Researcher: The starting design is a nanobody against an RloB domain-containing protein from Brevundimonas, possibly just one domain of it.

Target: MSRRPAHIPQRVPIFVACEGDSEAAYVSFLRALADDANLPVHIHIEPFPAGVGDPLARVERAKLRLRQLRLQRGVFGRRFILLDSDQLELARDRGERAVRLAHQEGIELIWQRPCHEAFLLRHLPHRADRHPASARDALRVLQRDWETYAKPMTRLQLAARLDLESVYRAARVEPDLATLLRVIGLTGFE

Starting nanobody: QVQLQESGGGLVQAGGSLRLSCAVSGSSISFHFLDWYRQAPGKQRELVASLGIFGVTKYADSVKGRFTITRDNAKNTVYLQMNSLKPEDTAVYYCHAFLVFRSPGDDSNNYWGQGTQVTVSS

Modelled complex:
């Protein structure tokens, strides 16, 4: 007997640019959660080299990649970029230009305040209100609460420590993450 | 709709103190750059103090050590404490916010208050 074709819902194409392997692993983890929930999304993960450029350079690179991908496969429904916010204060003019350029290009910013490790820290139980002052402090505090944390983490290593409840916990205090999760369809934090 | 409203200006003798307040509505100040500018008659508007998202402060050289920018997130208000005031500090003082977060209906990243007059007499 032949199998009948399954109904395949039309997928919502979502572009997510990531600063490096750590953010790409995190977005891959979110994609796995969306797949487990049978959500009709396609998440394109666009990794950028870690430690290269500032927020403006990264938004400019995302703009270029979106133009290239549009020529090859059409447009994404939503466009996101994960950025560390600590560099905003070091070069404020360039940070302001990054925000304006993102608005012009329809790229939504997901700010990690001050950095990715602080963002991850707020996923842990009883840590959602923690605000390390620097990237160095964030890493130190994260490693005390997550002894196996090592940069970069793989998707599977993240999944060993985090789950959907962890992501929902963070979304209640991370408005930009909340926006991404609503677009994906992971809305149990509301 | 983000709105900024300054208060606390007035007339004060040289050597005196004033505290300016800027109440912000329509957005949380926790995620924005917050500044005080001033404009004396016939002069360009100039930055006086800035407060970054992580609490980093910067001051114009002319006010360093005399002025302090702070915020109260619970009241969604930013302050400028002005001590040891000089006649040269006479100006209209403006509160300014740069919005880091995007709003779907917001085409501007910059919001200004209406200004509050500070006059320092000899």

How does it sit?

Modeller: The structures and outcomes here are all model predictions, untested by experiment. Numbering runs sequentially along each chain, with no antibody scheme.

The nanobody covers a largely helical patch. In CDR1, F31 rests against target R113, F33 lies over target L88, E89 and R92, and D35 forms a salt bridge with that R92. In CDR2, the I53 and F54 backbones hydrogen-bond to target E89, which V56 also touches, while the F54 ring meets target S85, D86 and P114. In CDR3, F98 covers target E96 and V99, V100 meets target L88 and W111, and F101 also leans on W111.

Researcher: What does S50E+I53G+G55S do?

Modeller: This variant is less likely to bind, by the model. Originally, binder S50 grazes target R92, G55 grazes target E89, and I53 makes its backbone hydrogen bond. Afterwards the nanobody cannot be placed reliably. Moving a glycine within CDR2 could alter the loop's shape, but no mutation can be singled out.

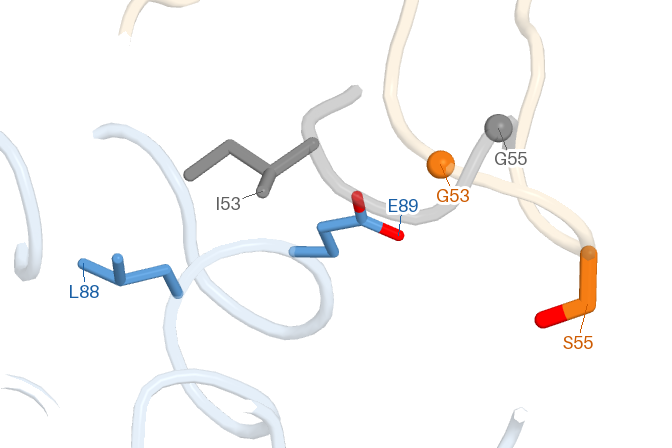
I53G and G55S near target L88 and E89, with the variant laid onto the earlier pose, old side chains in gray, new ones in orange and target residues in blue. In every panel, a dashed line is a polar contact in that particular model; the discussion ignores those that don't recur across predictions.

Researcher: And I53S alone?

Modeller: Predicted binding is weaker, again without a dependable pose. Serine has the same backbone groups to offer target E89, so I infer that the bulky, branched isoleucine helps hold CDR2 in position. The starting design remains the current lead.

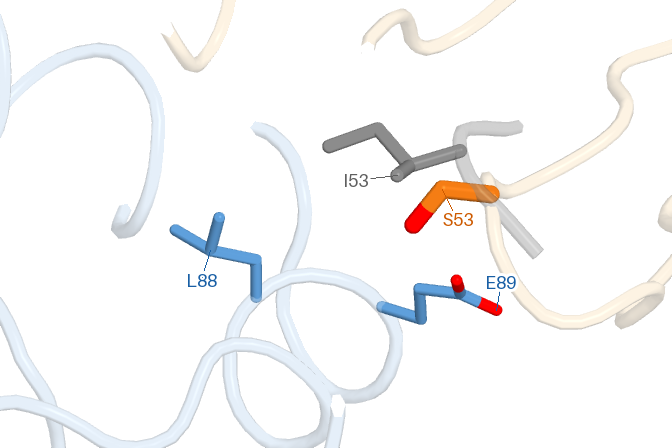
I53S beside target L88 and E89.

Researcher: What about N110D in CDR3?

Modeller: Predicted binding is improved. The asparagine has no lasting contact with the target, whereas aspartate, similar in size but negative, forms a salt bridge with target R100. Binder F98 also gains contact with that arginine, though F101 leaves target W111. The new charge pair is the likely benefit, and N110D enters the current lead.

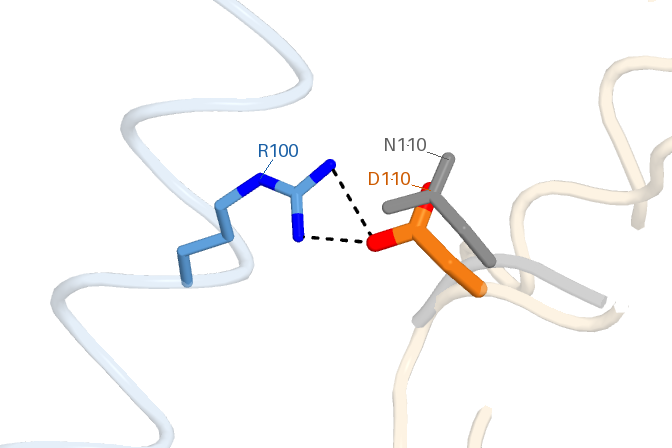
N110D beside target R100.

Researcher: How does F98R+R102Y+D110E compare?

Modeller: It is far less likely to bind, by the model. In the current lead, binder F98 covers target E96, V99 and R100, R102 hydrogen-bonds to target H103, and D110 holds the salt bridge. The variant has no reliable pose. An arginine at 98 might be repelled by target R100, but the effects of these CDR3 mutations cannot be separated. None is kept.

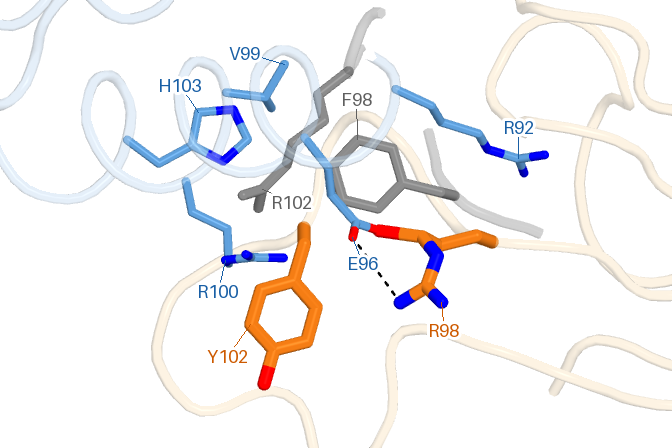
F98R and R102Y with target R92, E96, V99, R100 and H103.

Researcher: What happens with F54Y?

Modeller: It is predicted to stabilize the complex. Tyrosine retains the ring's contacts with target S85, D86, E89 and P114, along with the backbone hydrogen bond to E89. It adds a hydrogen bond to S85, presumably through its hydroxyl, which suits a ring already bordered by polar groups. F54Y joins the current lead.

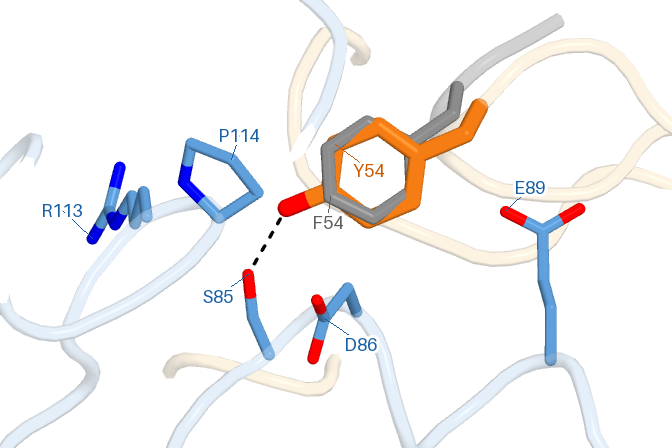
F54Y among target S85, D86, E89, R113 and P114.

Researcher: And V56S, in the same loop?

Modeller: Predicted binding is essentially unchanged. Valine rests against target E89, while serine hydrogen-bonds to it. A polar bond on the surface must compete with water, so it may be worth about as much as the packing it replaces. The current lead keeps valine.

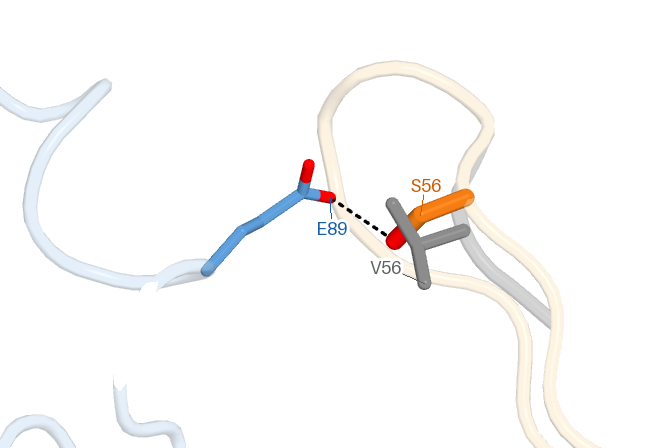
V56S beside target E89.

Researcher: What does F33R do in CDR1?

Modeller: It is expected to reduce affinity, and the nanobody adopts a different pose. Phenylalanine lies over target L88, E89 and R92. The arginine instead hydrogen-bonds to target N38 and the backbone of target D35, touches target D36, and sits near the like charge of target R11. A positive charge may fit poorly beside L88 and R92 at the original site.

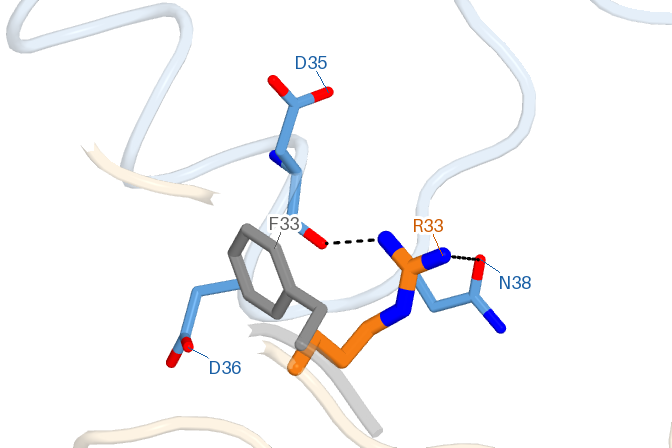
F33R near target D35, D36 and N38, with the old binder laid onto the new pose.

Researcher: And F33L?

Modeller: Predicted binding is reduced. Leucine touches target R92 and reaches E96, but gives up L88 and E89. Being hydrophobic is apparently not enough, and a broad, flat ring seems to cover this helix better. F33 stays.

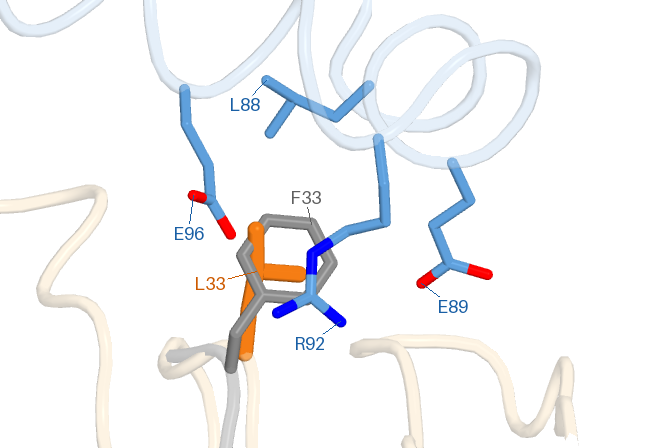
F33L with target L88, E89, R92 and E96.

Researcher: What about N109H in CDR3?

Modeller: The model shows no real change in binding. Asparagine only brushes target V99 and R100, and histidine settles against V99. That modest gain seems too small to matter, and the mutation is not carried forward.

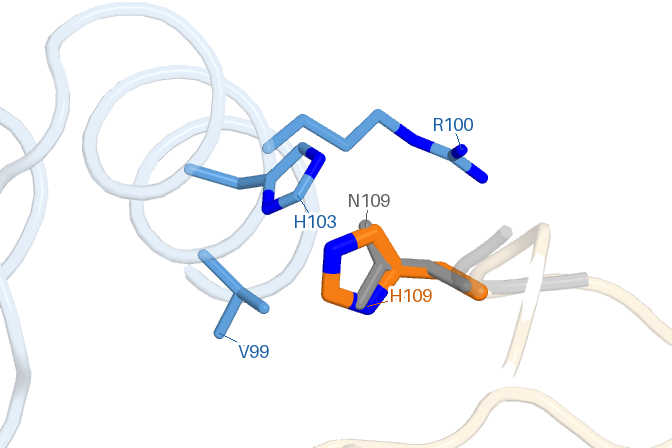
N109H near target V99, R100 and H103.

Researcher: How does F31G+F33L+V100L fare?

Modeller: Predicted binding is much weaker. Binder F31, which in the current lead touches target S85, W111 and R113, loses these contacts as glycine. L33 retains only target R92. L100 meets target L88 and W111 just as valine does, and binder F101 gains W111 and R113. Removing both CDR1 rings plausibly costs too much surface, although only F33L has a result of its own. The current lead stands.

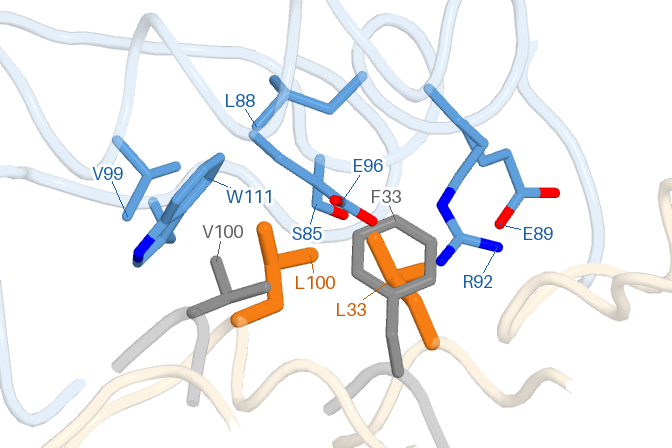
V100L and F33L with target S85, L88, E89, R92, E96, V99 and W111.

Researcher: What about F31N by itself?

Modeller: Predicted binding stays about the same. Asparagine merely skims target R113, but binder F101 takes up S85, W111 and R113, the very patch F31 leaves. Meanwhile F101 loses target D176, and binder V100 loses target L88. One ring seems able to stand in for the other. The current lead keeps F31.

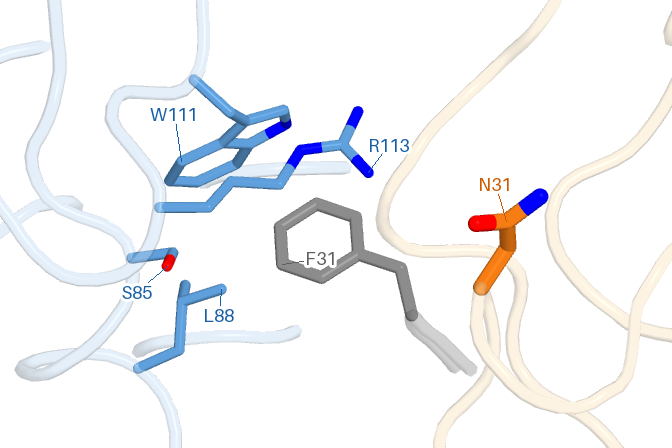
F31N near target S85, L88, W111 and R113.

Researcher: What does V56S+S103R+N109F give?

Modeller: The combination is expected to enhance affinity. Binder S56 replaces valine's packing with side-chain and backbone hydrogen bonds to target E89. Position 103 has no persistent contact as either serine or arginine. F109 spreads across target V99, R100 and H103, where asparagine makes only glancing contact. Its large nonpolar face is a plausible contributor, especially as V56S alone is neutral, but no variant isolates it. All three mutations enter the current lead.

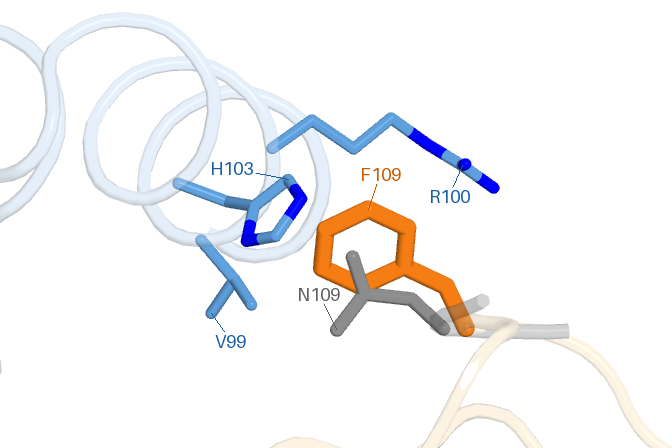
N109F with target V99, R100 and H103.

Researcher: And F98V?

Modeller: Predicted binding holds roughly level. Valine keeps target E96 but loses V99 and R100, and the salt bridge from binder D110 disappears. However, binder R102 now touches target V99, and binder R103 reaches target P175, which may compensate. The current lead retains F98.

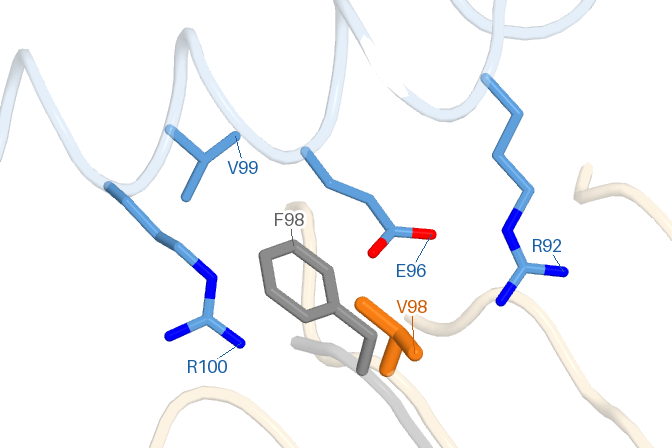
F98V with target R92, E96, V99 and R100.

Researcher: What about F98N?

Modeller: It is predicted to destabilize the complex greatly. The ring's cover of target E96, V99 and R100 gives way to an uncertain pose. A small polar amide may be a poor match for V99 and the carbon stretches of its charged neighbours.

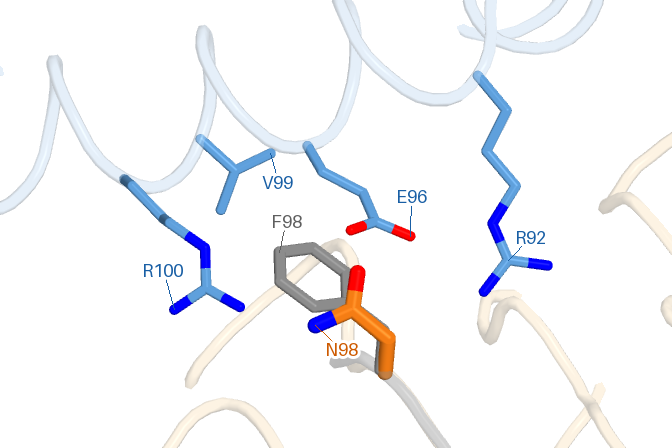
F98N near target R92, E96, V99 and R100, with the variant laid onto the earlier pose.

Researcher: And F98L?

Modeller: Predicted binding is greatly reduced. Like valine, leucine keeps only target E96, yet it fares much worse. It lacks the extra CDR3 contacts seen with valine, but the contacts do not fully explain the gap. Neither size nor hydrophobicity alone accounts for this position, and F98 stays.

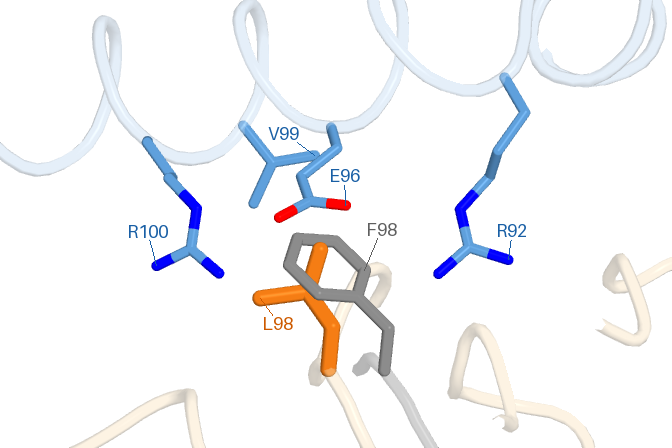
F98L with target R92, E96, V99 and R100.

Researcher: What does I29V do in CDR1?

Modeller: The variant is more likely to bind, by the model. Neither side chain makes sustained contact with the target. The gains appear in CDR3, where binder R102 touches target V99, and binder R103 lies against target P175 and forms a salt bridge with D176. A smaller side chain may let the loops settle differently, though the contacts do not show how. I29V joins the current lead.

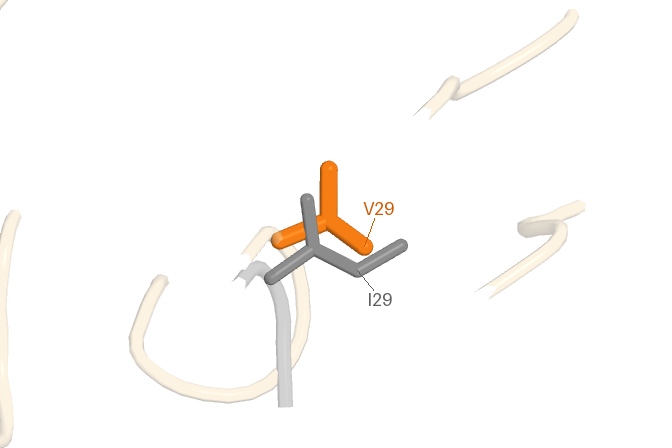
I29V, with no target residue close enough to be drawn.

Researcher: And L34W?

Modeller: Predicted binding is weaker. Leucine just brushes target R92, and tryptophan has no regular target contact. Binder F33 loses target E96, F101 loses target S85, and S56 loses its backbone hydrogen bond to target E89. There are gains too, with binder F31 reaching target R113, V100 reaching target L88, and R102 hydrogen-bonding to target H103. The bulky ring probably disturbs the nanobody's own packing and shifts its loops. L34 stays.

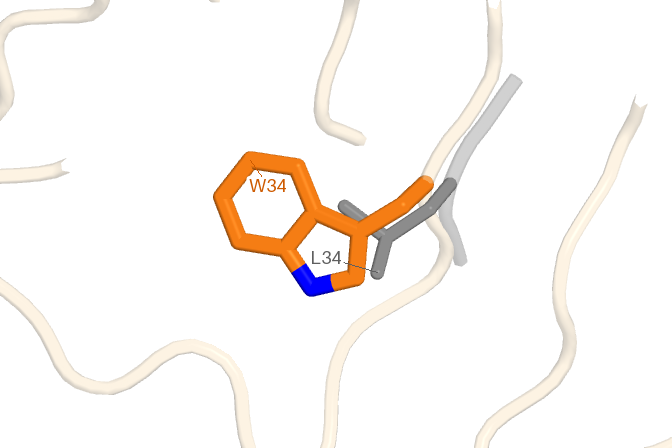
L34W, with no target residue close enough to be drawn.

Researcher: Which design comes out best overall?

Modeller: The one carrying I29V+F54Y+V56S+S103R+N109F+N110D. Its predicted binding is far stronger than the starting design's, and its interface is modelled with confidence.

Final nanobody: QVQLQESGGGLVQAGGSLRLSCAVSGSSVSFHFLDWYRQAPGKQRELVASLGIYGSTKYADSVKGRFTITRDNAKNTVYLQMNSLKPEDTAVYYCHAFLVFRRPGDDSFDYWGQGTQVTVSS

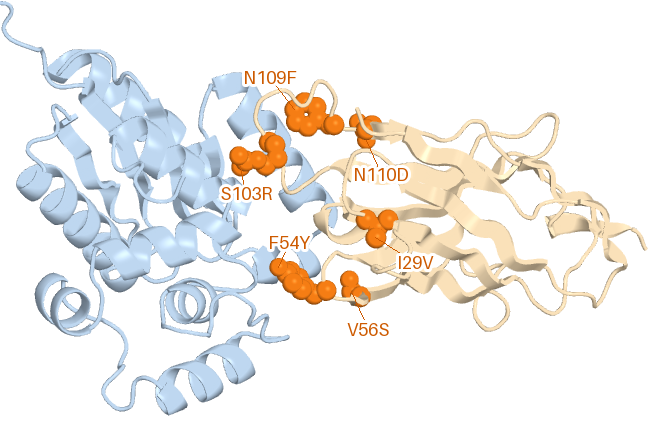
The whole final complex, with the target in pale blue, the binder in pale orange and side chains that differ from the start as orange spheres.

Researcher: What does this target want from a binder?

Modeller: The predictions favor aromatic rings laid across its helices, with polar partners around them. Binder F33 covers target L88, R92 and E96, while F98 and F109 share V99 and R100. Binder V100 and F101 cover target W111. Tyrosine at binder position 54 combines packing with a hydrogen bond to target S85, and the CDR2 backbone and S56 supply hydrogen bonds to target E89.

They also favor matched charges, with binder D35 facing target R92 and binder D110 facing target R100. Binder R103 pairs with target D176 and hydrogen-bonds to T179 and the P175 backbone, although it lies near the like charge of R182.

Side chains with little direct contact matter too, with valine preferred at binder position 29 and isoleucine at 53. Position 31 tolerates asparagine, and 98 tolerates valine without gain. The predictions argue against arginine or leucine at 33, asparagine or leucine at 98, serine at 53 and tryptophan at 34.